Researcher: The target is the gamma subunit of sarcosine oxidase from Hyphomicrobiales, and the starting design is a 66-residue minibinder.

Target: MADTQTLARRTPVLTPAASARATQVTPLAPAARFSLRIWQAESQPAGVLAGFDFSGAINTCSGTAARFAARLGPDEWLIVVPEGEGAQIRADLEQGLIGRFFSLVDVGSRNCGIRVAGPQARDVLNAGIALDLADSVFPAGSATRTLLGKADVVLVRATQEESFQVECWRSFAPYVFTFLSEVAQEFD

Starting design: SSYSDYYGGGEYGISKEEFTSMMSNLLKQYGPEEMSFEDAYNAIKKQLGDLPDMEEWFEEYLEENQ

In silico complex, binder last:
């Protein structure tokens, strides 16, 4: 019946379902979260501490999706690590910052994260976030404060994957999650 | 609030939690025989200048930690 040679030339006709895959909107597991400020960090960079490079440009992050330090201002970082690593990270940072003026505030009880991942992740995010998310503007290692609808958030793209983290106050989380989930359903 | 500033494209300033953290960091680093609570507070003021509410936060710190 079918011409098998013609079918063989059409690479992955038999995998069309993969091209329609839904964007996933997933609440992240609890994590240890810190707000770090280091005074005079531009003139006296902190370097590499606790496995993070604190010398990156504003609006960049160091690390992985599960374990990153995002620089949000001249002297300011958001640090997110797996929940069990929090005490060690605090100790390592406090040791490495001896002699510096710094604040390290545990925001784990007030903050949470939502992951938006998949081929339409940028389109889903752009329904509420008015930033250009193209690779040339928001590459891997990007992080910024922004609005998602009415909610103040931090948007993080730690790696090259089509996977973004939306960090926010727990009080905004139901709004943010519902917003993103409803938009993502429109791409199903 | 200062927490909202953290996520909302933040205005410049310092929160009570950041002040408390700076106090505790200094006091841990030097210990009570080398740095009094007032020494730590004065060091922070020298670094940051006179900021609104810092004196009130220092008084609260004293009440909670002495």
């Amino acid at each position: 019946m079918a011409d098998t040679q013609t079918l063989a030339r059409r690479t992955p006709v038999l995998t069309p379902a993969a091209s329609a895959r839904a964007t996933q909107v997933t609440p992240l597991a609890p994590a240890a979260r810190f707000s770090l400020r280091i005074w005079q960090a531009e003139s006296q960079p902190a370097g590499v501490l606790a496995g993070f490079d604190f010398s990156g440009a504003i609006n960049t992050c160091s690390g992985t999706a599960a374990r990153f330090a995002a620089r949000l201002g001249p002297d300011e970082w958001l640090i997110v690590v797996p929940e069990g690593e929090g005490a060690q990270i605090r100790a390592d940072l406090e040791q490495g910052l001896i002699g510096r003026f710094f604040s390290l505030v545990d925001v784990g009880s007030r903050n949470c994260g939502i992951r938006v991942a998949g081929p339409q992740a940028r389109d889903v995010l752009n329904a509420g976030i008015a930033l250009d998310l193209a690779d040339s503007v928001f590459p891997a290692g990007s992080a910024t404060r922004t609005l998602l609808g009415k909610a103040d958030v931090v948007l993080v793209r730690a790696t090259q994957e089509e996977s973004f983290q939306v960090e926010c106050w727990r009080s905004f989380a139901p709004y943010v999650f519902t917003f993103l989930s409803e938009v993502a359903q429109e791409f199903d | 609030s200062s927490y909202s500033d953290y996520y909302g494209g933040g205005e410049y300033g310092i929160s009570k939690e950041e002040f408390t953290s700076m106090m505790s960091n200094l006091l841990k680093q030097y210990g009570p025989e080398e740095m009094s609570f007032e020494d730590a507070y004065n060091a922070i003021k020298k670094q940051l200048g006179d900021l609104p509410d810092m004196e009130e936060w220092f008084e609260e710190y004293l009440e909670e930690n002495q």

How does it sit?

Modeller: The structures and binding effects here may be plausible, but all are computed, not measured. The binder's opening loop lays Y6 and Y7 against the target. Along helix 1, binder E18 pairs with target R37, while S21, N25 and Q29 hydrogen-bond to the target's backbone. Both helices 1 and 2 cover target W39 and F101. This design is our initial template, the best so far, to which changes are applied.

Researcher: The first step is Y6I, E17S and K28E. Y6 rests on target S35 and E76, E17 touches target V105 and pairs with R110, and K28 pairs with target E94. Is the result stronger, weaker or unchanged?

Modeller: A far weaker binder, by prediction. I6 makes a backbone hydrogen bond to target R145 and S17 still touches V105, but both salt bridges go. Binder E28 now sits near the equally negative E94, so repulsion probably contributes.

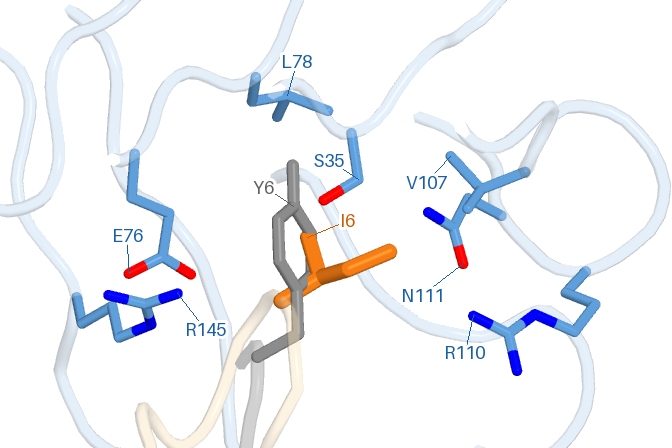
Y6I near target S35, E76 and R145, with the old side chain gray, the new one orange and target residues blue. Dashes in these pictures mark polar contacts in a single prediction; the discussion ignores those that don't recur across predictions.

Researcher: Do Y7M, N25S and A43T compromise recognition? Y7 lies against target N111, V154 and W169, N25 touches target F102 and bonds to its backbone, and A43 meets target F101.

Modeller: Yes, predicted recognition suffers badly, and no reliable pose emerges. Serine may be too short to replace the asparagine's hydrogen bond, but the changes cannot be separated.

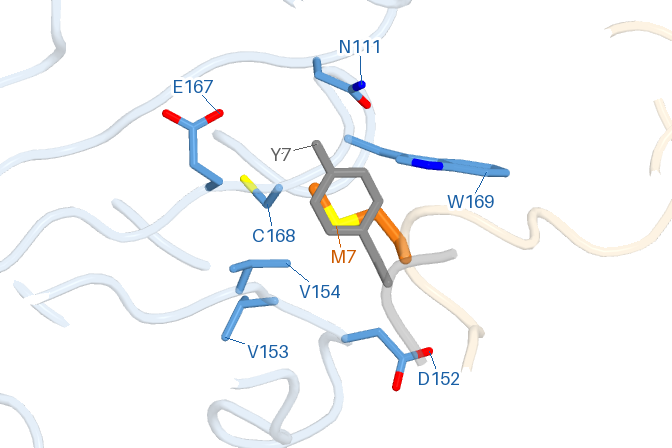
Y7M near target N111, V154 and W169.

Researcher: Take Y7W, E18Q and Q47N. Besides Y7's contacts, these involve E18's salt bridge to target R37 and contact with S103, and Q47's contact with target F101. Is binding strength sacrificed?

Modeller: Yes, much of it in the model. W7 spreads further, reaching target R145, V153, E167 and C168, and N47 adds a hydrogen bond to target Q40. Q18, however, holds R37 with only a neutral hydrogen bond. The lost charge pairing may outweigh the added contact.

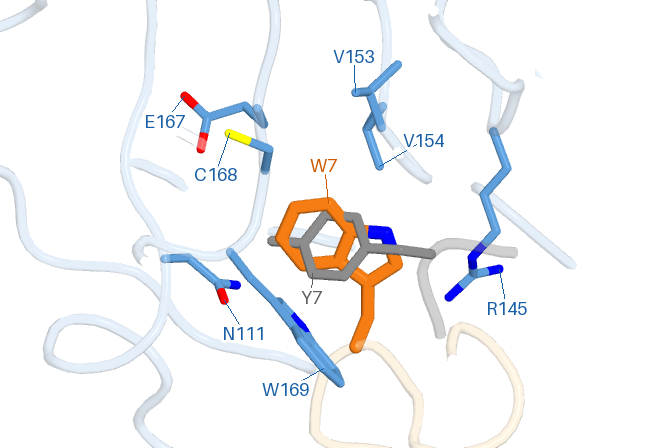
Y7W among target N111, R145, V154 and W169, with the old binder laid onto the new pose.

Researcher: Are Y3I, G8K and S21V beneficial? Y3 and G8 have no stable partner, while S21 touches target S103 and bonds to the backbone of L104.

Modeller: No, they are predicted to be very detrimental, leaving the binder's placement uncertain. Valine has no hydroxyl for hydrogen bonding, and replacing glycine may restrict the loop.

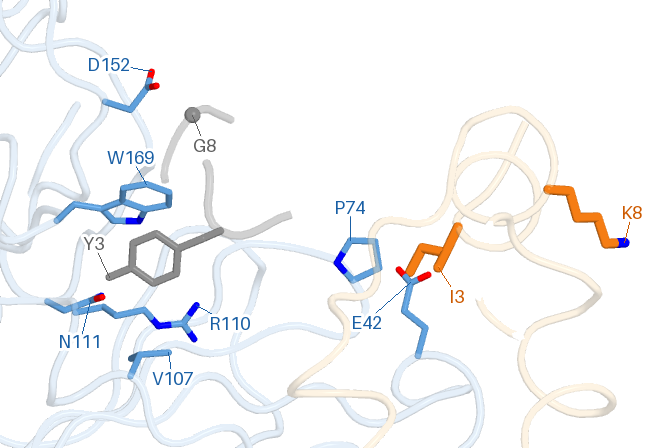
Y3I and G8K on the template's pose, with target R110, N111 and W169.

Researcher: Do Y6L, E18W and S21P push affinity up or down? The original residues touch target S35 and E76, R37 and S103, and S103 and L104, respectively.

Modeller: Far down, computationally, with no dependable pose. Tryptophan cannot form the salt bridge, and proline probably disturbs helix 1 where it meets the target's strand.

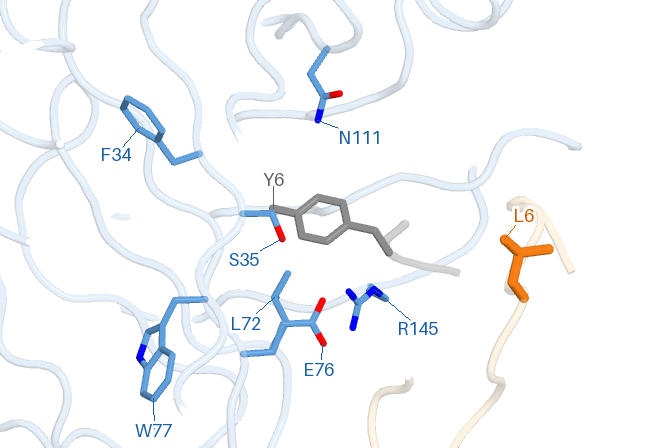
Y6L on the template's pose, near target S35 and E76.

Researcher: Should Y3M, G8W and L26F go into affinity maturation? Of the old residues, only L26 has a steady contact, with target F101.

Modeller: No, they greatly undermine predicted binding. F26 keeps F101, M3 finds no partner, and W8 settles against target N111, V154, E167, C168 and W169. The pose shifts, with binder I44 reaching F101 and Q47 reaching Q40. The extra bulk may force a poorer overall fit.

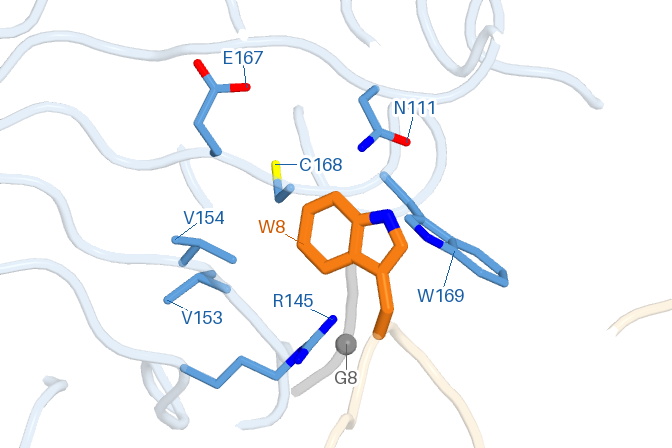
G8W among target N111, V154 and W169, with the old binder laid onto the new pose.

Researcher: Classify Y7L, E18R and Q29M as stronger, weaker or unchanged. Y7 covers the patch around target W169, E18 pairs with target R37, and Q29 touches target I98 and bonds to G99's backbone.

Modeller: Far weaker in the prediction, without a settled pose. Arginine at binder position 18 would face another arginine, plausibly turning attraction into repulsion.

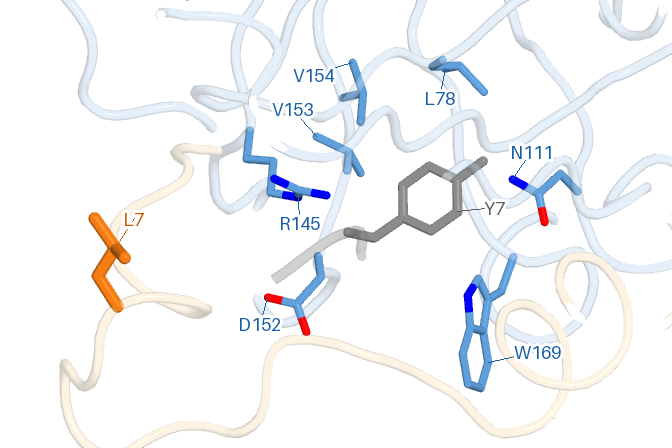
Y7L on the template's pose, near target N111, V154 and W169.

Researcher: Now E18R and Q29M come with D5E. D5 has no lasting contact, unlike E18 at target R37 and Q29 at I98 and G99. Is recognition compromised?

Modeller: Yes, severely, the model suggests, and again no pose is trustworthy. Y7 is intact here, so suspicion falls on the shared pair, which reverses a charge and removes a polar amide.

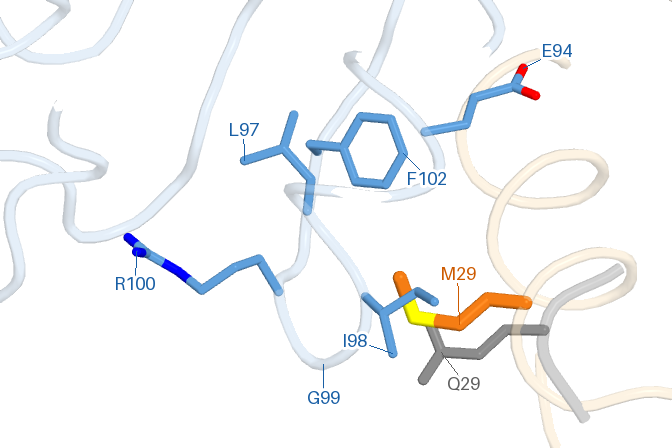
Q29M on the template's pose, near target I98 and G99.

Researcher: Do Y7F, N25D and Q47K cost strength? The old residues sit by target W169, F102 and F101, respectively.

Modeller: Yes, the expected loss is large, and the binder has no convincing placement. Aspartate cannot donate a hydrogen bond as asparagine does, which may matter beside F102's backbone.

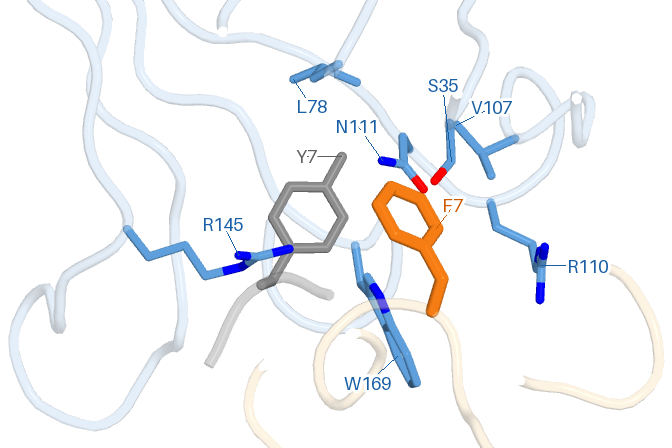
Y7F on the template's pose, near target L78, N111 and W169.

Researcher: Would Y3Q, D5N and Q47W help engagement? Only Q47 has a regular partner, target F101.

Modeller: No, they are computed to harm it greatly, and the pose is unresolved. Tryptophan might crowd F101, but no contacts are available to test that.

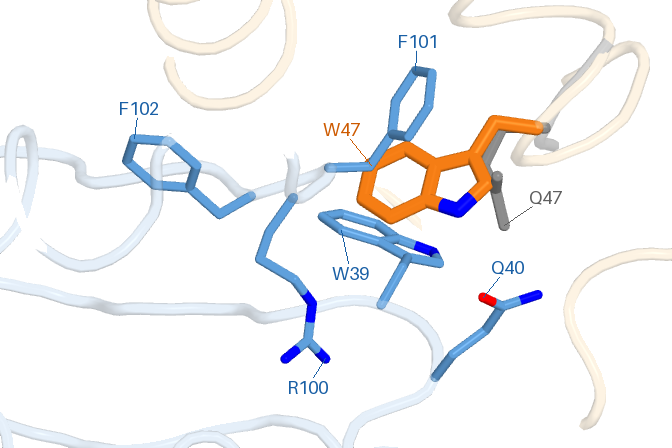
Q47W on the template's pose, near target W39, Q40 and F101.

Researcher: Which way do D5S, Y6P and Q47E move affinity? D5 is free, Y6 rests on target S35 and E76, and Q47 on target F101.

Modeller: Up, in the prediction, so this becomes the template. Neither S5 nor P6 holds a steady contact, while E47 keeps F101 and adds a hydrogen bond to target Q40. That bond may help, or proline may steady the loop. Evidently the tyrosine at position 6 is dispensable.

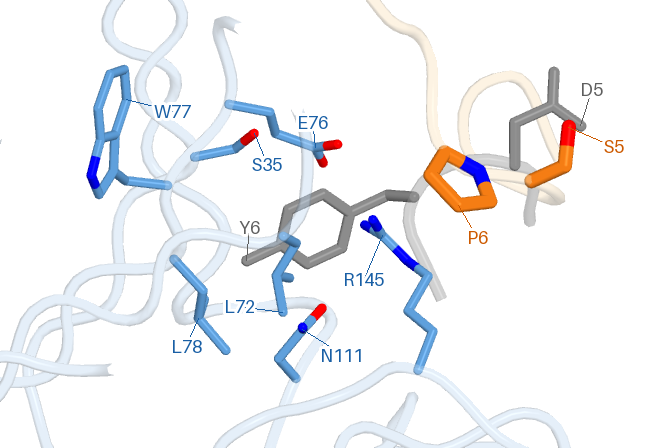
Y6P and D5S near target S35, E76 and R145.

Researcher: Do I14L, E18K and N25L belong in maturation? I14 touches target W39, E18 holds target R37 and S103, and N25 bonds to target F102.

Modeller: No, modelled binding falls sharply and no clear pose remains. Lysine brings positive charge toward R37, and leucine's side chain cannot hydrogen-bond, so either could be responsible.

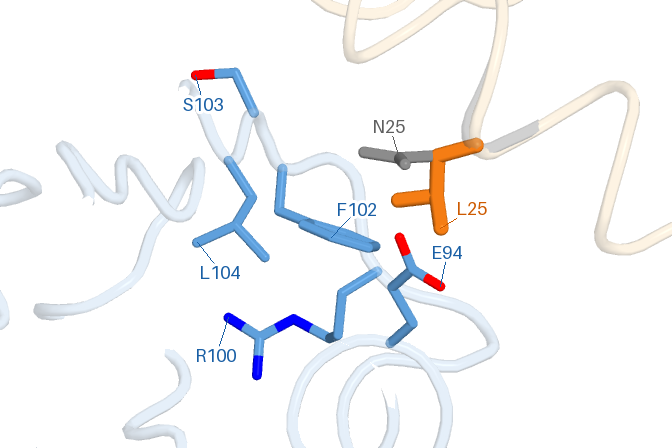
N25L on the template's pose, near target F102 and S103.

Researcher: Which bin suits S1D, L26I and E47Q: stronger, weaker or unchanged? S1 is unengaged, L26 and E47 touch target F101, and E47 also bonds to Q40.

Modeller: Weaker, as computed. D1 stays free, and I26 and Q47 both keep F101, but the Q40 bond disappears. That loss could contribute, as could isoleucine's different branching.

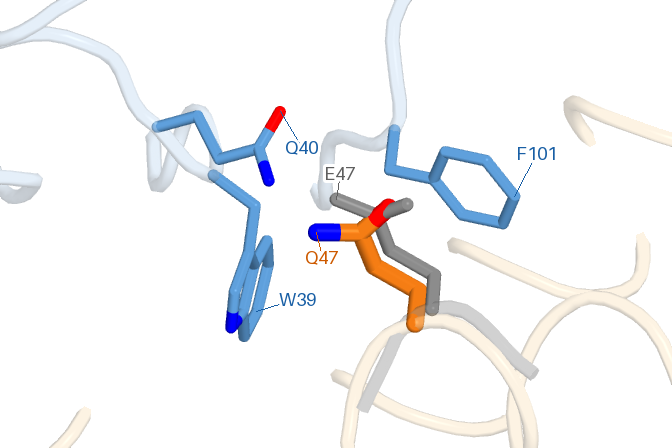
E47Q near target W39, Q40 and F101.

Researcher: Is recognition impaired by Y7F, N25H and E47M? Y7 now only grazes target E76, N25 bonds to target F102, and E47 meets target Q40 and F101.

Modeller: Yes, heavily by prediction, with no credible pose. Histidine may not fit the asparagine's backbone bond, though the other changes also remove polar groups.

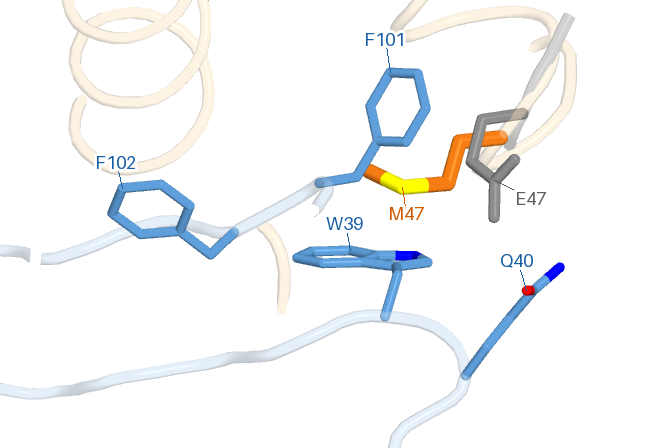
E47M on the template's pose, near target Q40 and F101.

Researcher: Do E11P, E17D and W57Y give up strength? E17 now touches just target V105, and the other two have no stable contact.

Modeller: No, predicted strength improves, and this is the new template. P11 brushes target R37, D17 keeps V105, and Y57 stays unengaged. Binder M22 trades target S103 for F102. These small shifts don't clearly explain the gain, although proline may help organize the flexible loop.

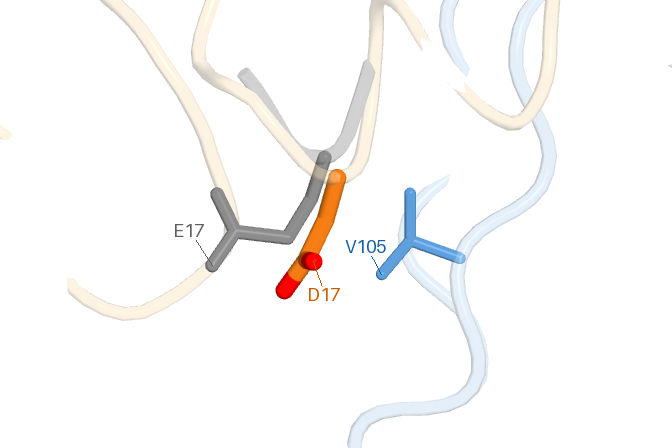
E17D beside target V105.

Researcher: Are D17E, Q29H and E47A useful? D17 touches target V105, Q29 meets target I98 and bonds to G99, and E47 now touches only target F101.

Modeller: They appear inconsequential in the model, so the template stays. E17 and A47 keep the same partners, while H29 lies against I98 and G99 without the hydrogen bond. Binder L51 gains target W39, and E18 packs less against R37. These positions seem to allow some variation, unless the effects cancel.

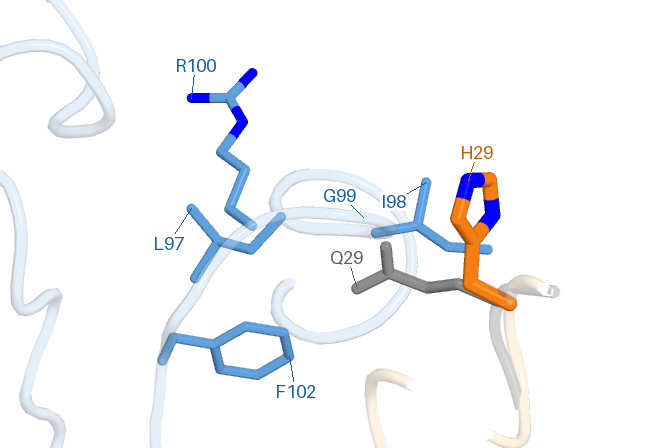
Q29H near target I98 and G99.

Researcher: Do P6E, G9W and M22I raise or lower affinity? P6 now rests on target W169 with a backbone hydrogen bond, G9 grazes target R37, and M22 contacts target W39, F101 and F102.

Modeller: They lower predicted affinity. W9 reaches target W39, but E6 only skims V107, R110 and W169. I22 touches W39 and S103, losing both phenylalanines. Methionine's longer, flexible chain probably spans that aromatic patch better.

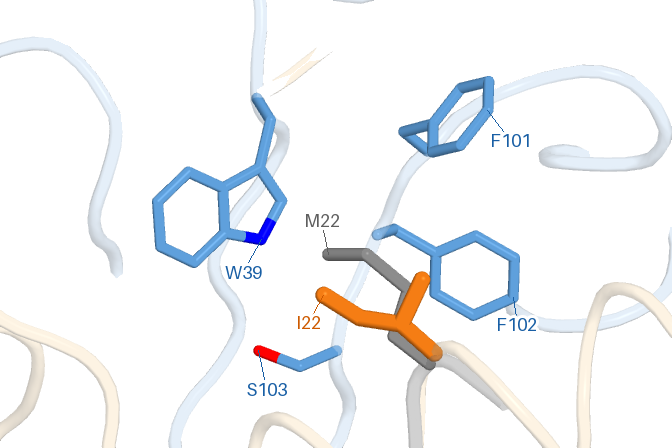
M22I among target W39, F101, F102 and S103.

Researcher: Should S4D, N42K and D53G enter maturation? S4 lightly touches target R145, and the others have no steady partner.

Modeller: They are optional, since predicted binding is about the same. None of the new residues holds a contact, which probably explains the indifference. The template stays.

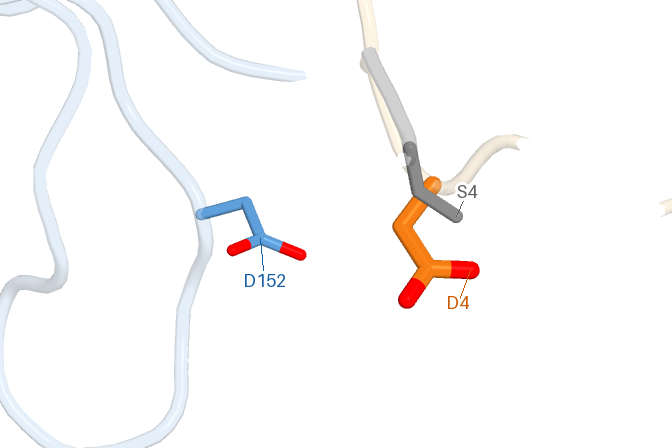
S4D near target D152.

Researcher: Which design is best overall?

Modeller: The one carrying D5S, Y6P, E11P, E17D, Q47E and W57Y. It is predicted to bind far better than the start, with a confidently modelled interface.

Final design: SSYSSPYGGGPYGISKDEFTSMMSNLLKQYGPEEMSFEDAYNAIKKELGDLPDMEEYFEEYLEENQ

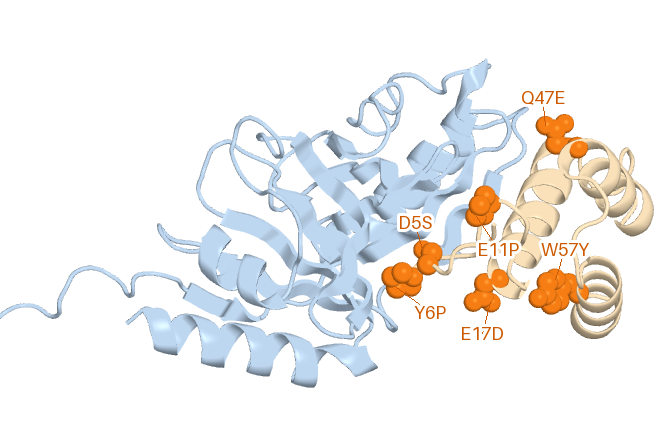
The final complex, with the target pale blue, the binder pale orange and side chains differing from the start as orange spheres.

Researcher: What does this target want from a binder?

Modeller: The predictions favor an acid at binder position 18 for target R37, and small polar S21 and amide N25 for the backbone of target L104 and F102. They favor positive K28 opposite target E94, and a nonpolar cover for target W39 and F101 from M22, L26, A43, I44 and L48. Positions 17, 29 and 47 look more forgiving.

In the final loop, binder Y3 and S5 hydrogen-bond to target E76, S5 also to R145, and Y7 to N111. P6 rests on target W169, and the backbones of G10 and G13 hold R37.

The predictions disfavor like charges facing R37 or E94, losing the polar side chains at 21 and 25, and adding tryptophan to the loop simply for more contact. Because every step combines changes, each preference remains an inference.